The target is the single-stranded DNA-binding protein from Vampirovibrio.

Target sequence: MANSVVLLGRVGQDPELKYFESGSVKAGFSVAVDRNFSKQNRITDWFRVEVWGRQAEFVGEWVKKGSLLSVTGQLEINRWTDQAGNQRENPLIKATDVRFAGSKRDSQPATTAPAY

Starting nanobody, numbered sequentially like the target: EVQLVESGGGVVQPGGSLRLSCAASGSTISDYLMAWYRQAPGKQRELVALIADGGATESADSVKGRFTISRVNAKDTVYLQMNSLRPEDTALYYCYMFEQGSDSGPDYWGQGTLVTVSS

The two are predicted to dock like this:
Amino acid sequence: MANSVVLLGRVGQDPELKYFESGSVKAGFSVAVDRNFSKQNRITDWFRVEVWGRQAEFVGEWVKKGSLLSVTGQLEINRWTDQAGNQRENPLIKATDVRFAGSKRDSQPATTAPAY
Amino acid sequence: EVQLVESGGGVVQPGGSLRLSCAASGSTISDYLMAWYRQAPGKQRELVALIADGGATESADSVKGRFTISRVNAKDTVYLQMNSLRPEDTALYYCYMFEQGSDSGPDYWGQGTLVTVSS
């Protein structure tokens, strides 16, 4: 496997659902992952995640801000040229497996998701 | 061949309690998300509570603090403990079994057990 990402983290805001005319459905959300839980100086990384199809429906119905999820997928680098002619890049995790990972207590909200 | 059979429904007064059971046959439940849904007459089916294969739970806001979902994998059985029942909890309660992480995995529904809360 040349491209594999595994995250265990908390959802920063309720997932966003989009329905397309093709019948496809997509769920988008951000996942917060702390680098060091035991240290006083915590660093939190935020990852943008997308999932499609049946798992998107699962995410939309059952996942909320603060849910603890296990996410497996692939990292994609979206590239485009903006109106000023600058080349831009944004990472995106295309999830293939999304699961609840925590207890009832672990469903507490994450602090703040970054703006996109 | 997989079957989910609910039991424990009945008629109870407001403030009463019931415990629903859902027994699975034809499959173990250990690798599945299990859930309870309910459908009141004229309403859409709604999620009541879920319990993931690792034990994580979530509940609808309308039942938080009153209903507790649990599972015993060795018995292939899921429970819903319903306390402080209200007339609006009157519904047909369905057990649901779902394979997480699969785009094409099966899902299974039970036939339902009726809960009536009335004085």

All structures and outcomes here are computed, and none has been measured in an experiment.

The first candidate makes the change P106T in the binder's CDR3, and predicted binding is weaker. In the parent, the backbone of P106 hydrogen-bonds to target R54, whereas the candidate cannot be placed reliably on the target. Proline restricts the backbone, so it may hold the loop in a shape that threonine does not.

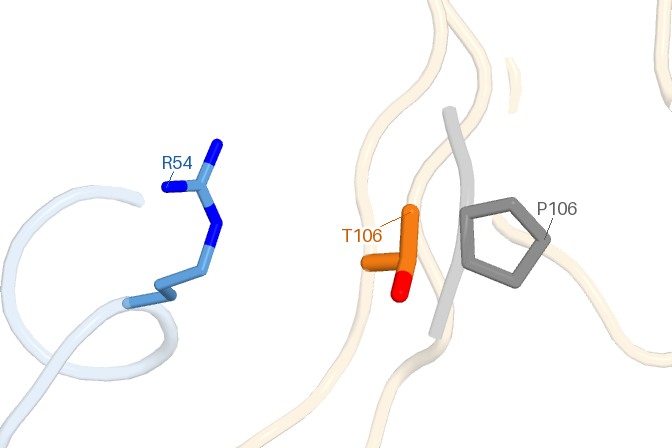
P106T beside target R54, with the old side chain in gray, the new one in orange and target residues in blue. These views use one predicted model apiece and draw its polar contacts as dashes; a bond that most other predictions lack is treated as absent in the text.

D103E, also in CDR3, is disfavored by the calculation. Binder D103 hydrogen-bonds to target Q55, and with glutamate the binding arrangement becomes uncertain. The charge is the same, so the extra length probably suits this spot poorly.

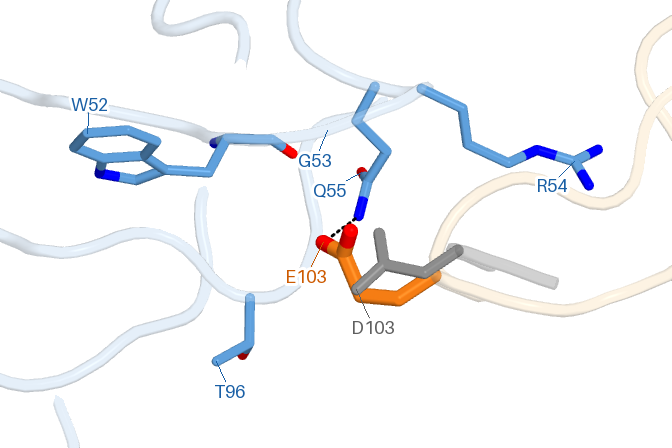
D103E with target W52, G53, R54, Q55 and T96.

Combining T57I and E58K in CDR2 with Q100F in CDR3 weakens predicted binding. In the parent, T57 only grazes target S103 and E58 rests against target F100. Binder Q100 packs against target F58 and R99 and hydrogen-bonds to the backbone of target F100, a bond that a phenylalanine side chain cannot make. No dependable pose emerges, and the three effects cannot be separated.

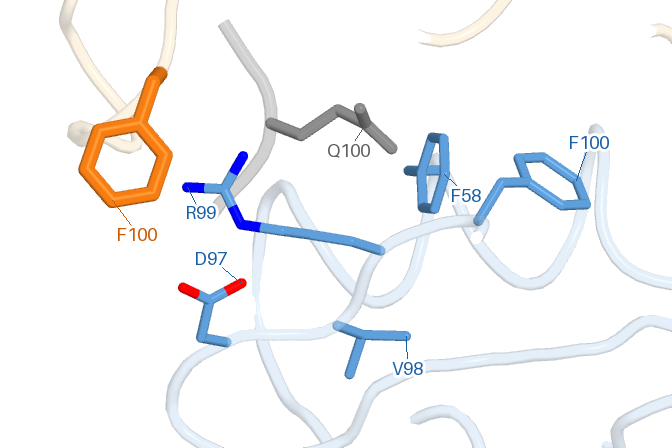
Q100F overlaid on the parent's pose, with target F58, D97, V98, R99 and F100.

The calculation disfavors L50I in CDR2 together with G101R and S104R in CDR3. Binder L50 lies against target W62 and F100, while G101 and S104 touch the target only lightly, near R99 and R54 respectively. The candidate's placement is unresolved. Putting arginines near arginines may be the trouble, though the altered branching at position 50 could also matter.

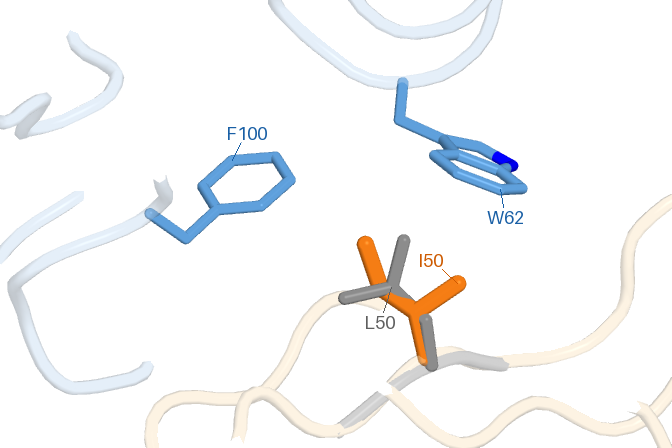
L50I overlaid on the parent's pose, with target W62 and F100.

With D103N, predicted binding is stronger. The aspartate bonded to target Q55, while the asparagine hydrogen-bonds to the backbone of target W52, R54 and Q55 and packs against G53 and R54. Binder D107 also gains packing and a salt bridge with target R54. A neutral amide can both donate and accept hydrogen bonds, which plausibly suits exposed backbone better than either acid does. This candidate becomes the parent.

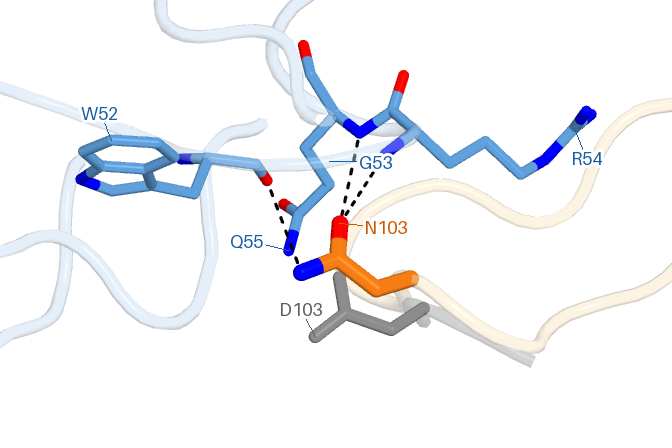
D103N with target W52, G53, R54 and Q55.

Q100M gives much weaker predicted binding. Binder Q100 lies along target R99 and bonds to the backbone of target F100, and the methionine version finds no convincing pose. In this parent, nonpolar packing apparently does not make up for losing the amide.

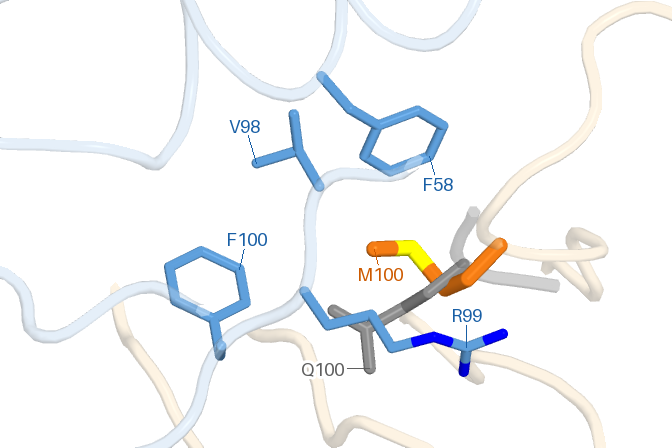
Q100M with target F58, V98, R99 and F100.

G101N is strongly disfavored. Binder G101 skims target Q55 and the strand from T96 to R99, but with asparagine the complex is poorly defined. There may be no room for a side chain, or the loop may need glycine's backbone freedom.

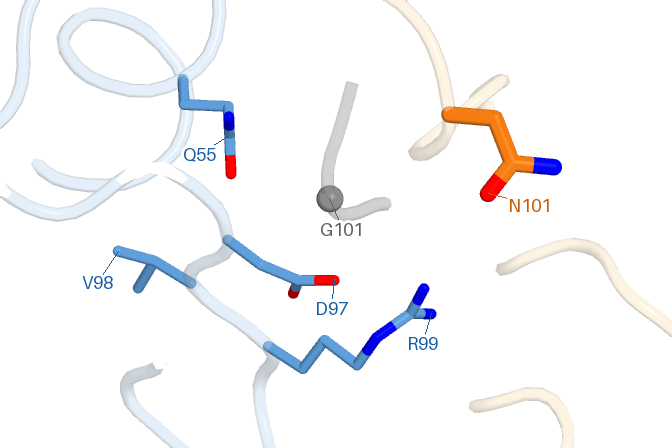
G101N overlaid on the parent's pose, with target Q55, D97, V98 and R99.

Next come G54D in CDR2 with Q100N and N103D in CDR3, and predicted binding is far weaker. Binder G54 has no consistent contact, but Q100 and N103 both bond to target backbone. This candidate shortens the first of these amides and returns the second to the less favored aspartate. Either could contribute to its lack of a reliable pose, as could the new charge at position 54.

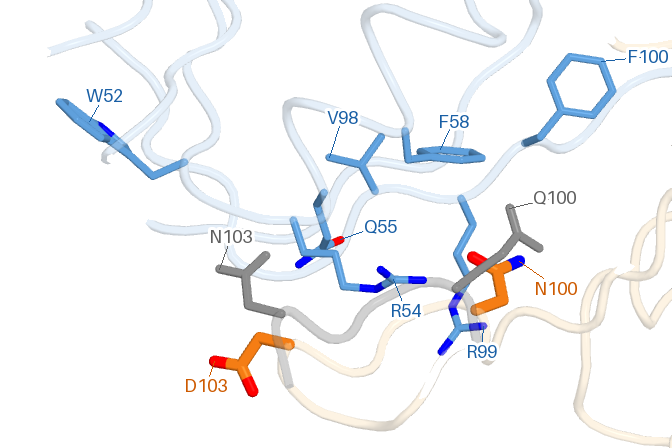
N103D and Q100N overlaid on the parent's pose, with target W52, R54, Q55, F58, V98, R99 and F100.

The calculation favors D53E in CDR2. Binder D53 formed a salt bridge with target R99 in the starting design, but only brushes it in the current parent. E53 makes that bridge again, presumably because the longer side chain brings its charge within easier reach. The change is carried forward with D103N.

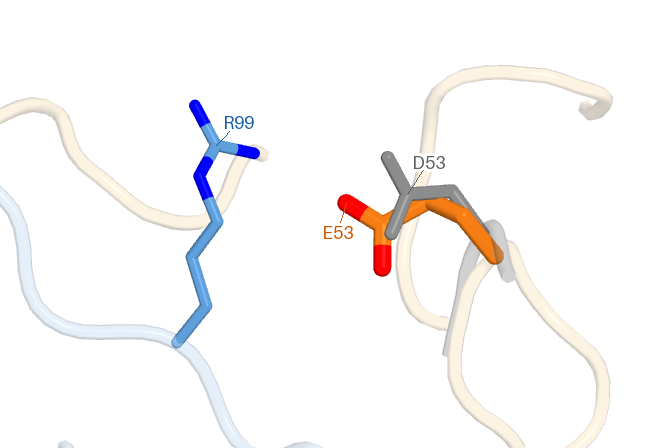
D53E with target R99.

Three adjacent CDR3 changes, F98A, E99I and Q100M, strengthen predicted binding. The pose shifts. Binder F98 packed against target R54 and F58, whereas A98 just grazes F58, and position 99 stays peripheral. M100 gives up glutamine's backbone bond but adds target W62 to its packing against F58, R99 and F100. Binder L33 and A52 gain contact with target F100, while framework Y37 stops packing against target W62.

Q100M alone was strongly disfavored in an earlier parent, so context matters. Removing the bulky F98 may let methionine settle among the target's aromatic rings, but no candidate isolates that effect. All three changes pass into the new parent.

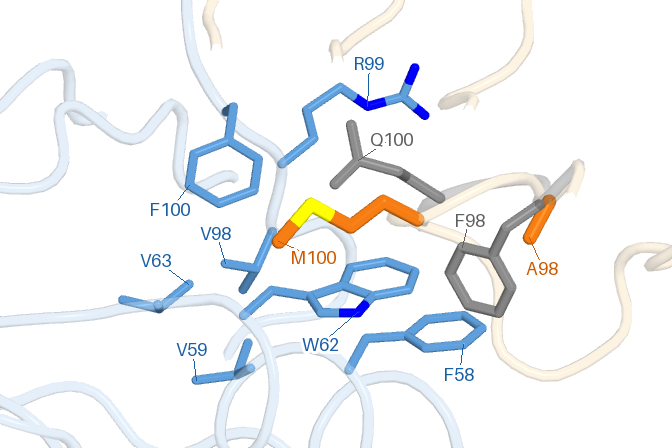
Q100M and F98A, with the old binder overlaid on the new pose, beside target F58, V59, W62, V63, V98, R99 and F100.

S102D in CDR3 makes predicted binding much weaker. Binder S102 has only glancing contact with target R54, Q55 and F58, and the aspartate version has no trustworthy placement. These light contacts do not explain so large an effect.

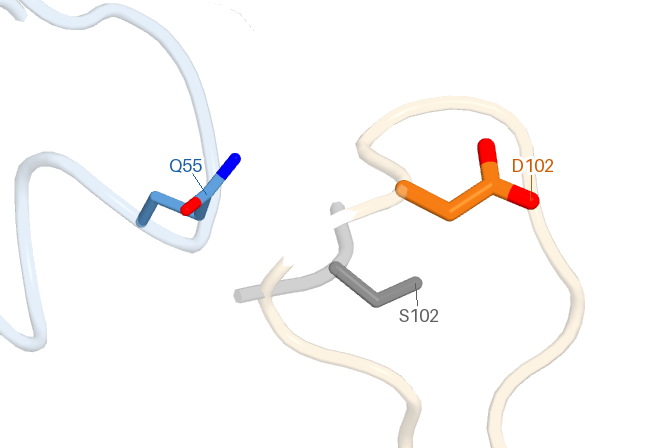
S102D with target Q55.

M100W is heavily disfavored by the calculation. Binder M100 fits among target F58, W62, R99 and F100, and no clear pose survives its replacement. Tryptophan is also hydrophobic, but its broad, rigid ring probably cannot follow a space that a flexible chain fills.

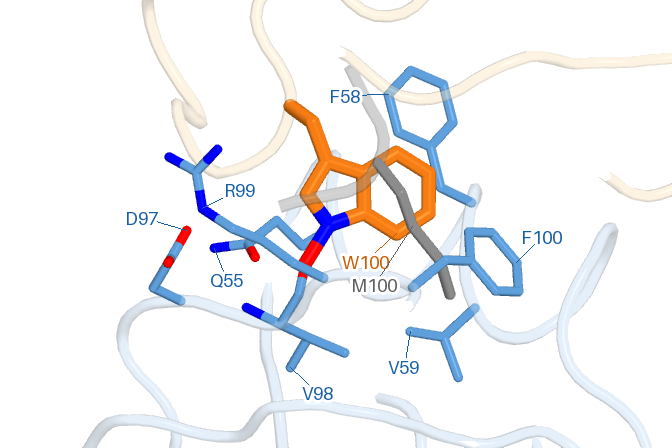
M100W with target Q55, F58, V59, D97, V98, R99 and F100.

For G54Y, predicted binding is far weaker. Binder G54 now sits lightly against the target loop from G102 to K104, and the tyrosine candidate cannot be positioned with confidence. A side chain might crowd that loop or distort the CDR2 turn.

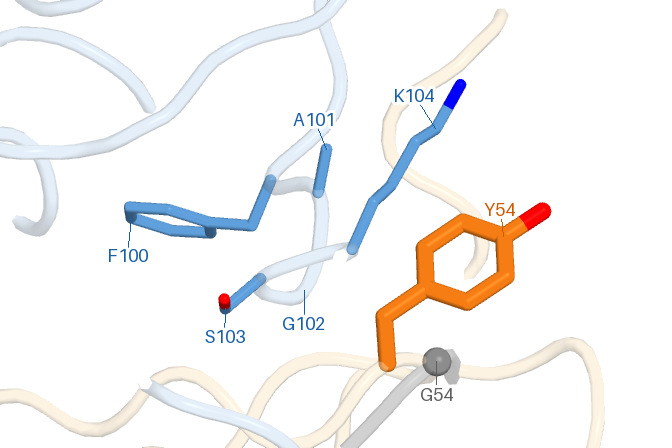
G54Y with target F100, A101, G102, S103 and K104.

The combination of G54I, M100W and S102T is strongly disfavored too. It replaces the well-packed methionine and enlarges two small residues at the rim of the interface, leaving the pose uncertain. M100W alone already had a large cost, so this says little about the other two changes.

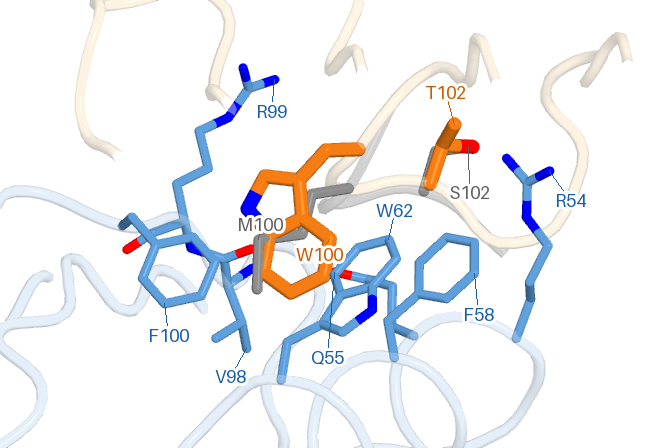
M100W and S102T with target R54, Q55, F58, W62, V98, R99 and F100.

G101A greatly weakens predicted binding. In this parent, the backbone of binder G101 hydrogen-bonds to target Q55. Adding just a methyl group leaves no dependable complex, which agrees with the asparagine result and suggests that the fit or backbone shape calls for glycine.

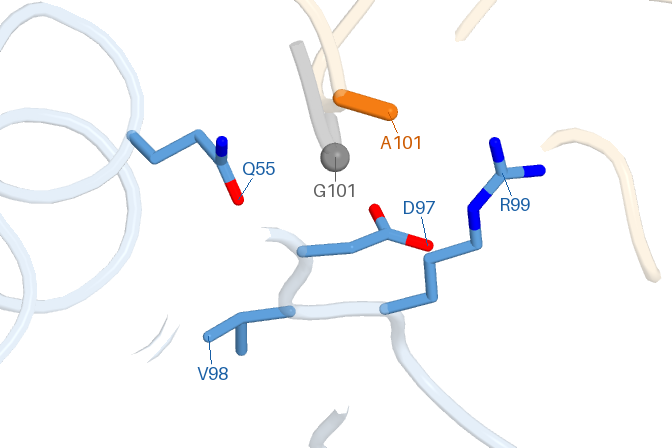
G101A with target Q55, D97, V98 and R99.

Predicted binding is much weaker with E53Y and E58L in CDR2 plus Y96D in CDR3. In the parent, E53 pairs with target R99, E58 bonds to target S67 and packs against F100, and Y96 leans on target W62. The candidate removes both acids and puts a charge where an aromatic ring packed. Its pose is unresolved, and any of these could be responsible.

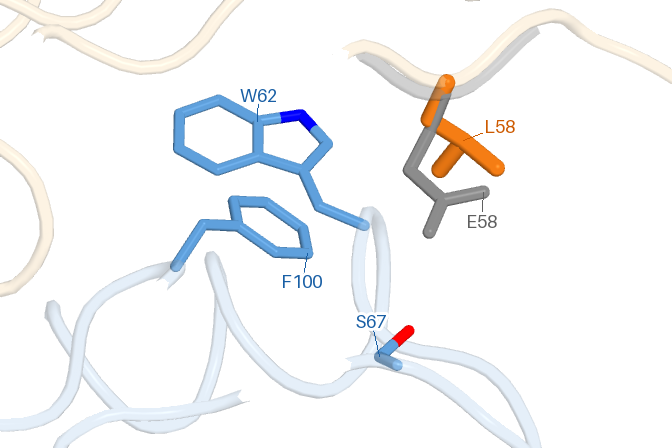
E58L overlaid on the parent's pose, with target W62, S67 and F100.

The calculation strongly disfavors G54T, A98P and M100Y together. Binder G54 and A98 make little contact, while M100 is central, and the candidate has no well-defined placement. Tyrosine may fit as poorly as tryptophan, though proline could also bend CDR3, and losing G54 was already costly once on its own.

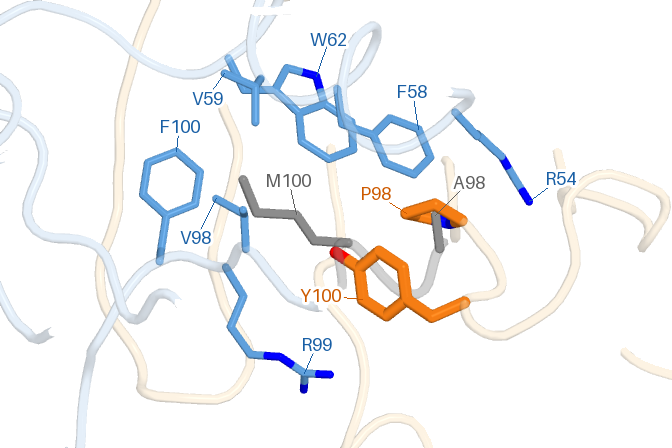
M100Y and A98P overlaid on the parent's pose, with target R54, F58, V59, W62, V98, R99 and F100.

The best design overall carries D53E, F98A, E99I, Q100M and D103N. Its predicted binding is far stronger than that of the starting nanobody, and its interface is modelled with confidence.

Final sequence: EVQLVESGGGVVQPGGSLRLSCAASGSTISDYLMAWYRQAPGKQRELVALIAEGGATESADSVKGRFTISRVNAKDTVYLQMNSLRPEDTALYYCYMAIMGSNSGPDYWGQGTLVTVSS

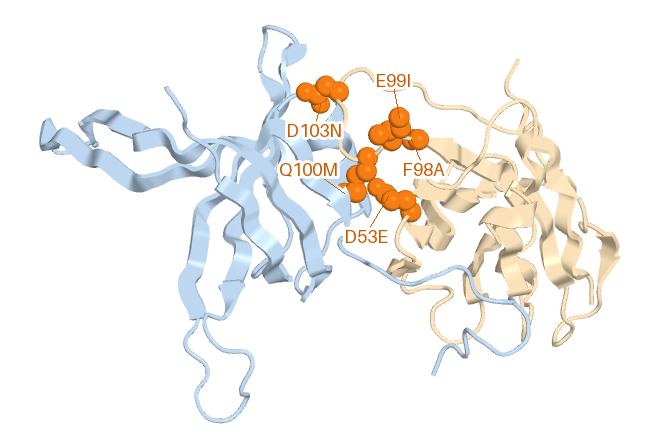
The whole final complex, with the target in pale blue, the binder in pale orange and side chains that differ from the start as orange spheres.

For this target, the predictions favor nonpolar cover over its aromatic patch of F58, W62 and F100. Binder L33, L47, L50, A52 and Y96 supply that cover along with a flexible methionine at position 100, which is favored only in the company of A98 and I99.

Around the patch, the modelled interface uses polar groups with the right reach. Binder E53 and D107 pair with target R99 and R54, E58 bonds to target S67, and Y37 bonds to target E61 and W62. A neutral asparagine at binder position 103 meets the target backbone at the start of the helix carrying R54 and Q55, where the backbones of binder G101 and G105 also form hydrogen bonds.

The predictions favor keeping binder G54, G101, S102 and P106, even though their contacts look modest. They disfavor acids at binder positions 102 and 103, and a large aromatic ring at position 100.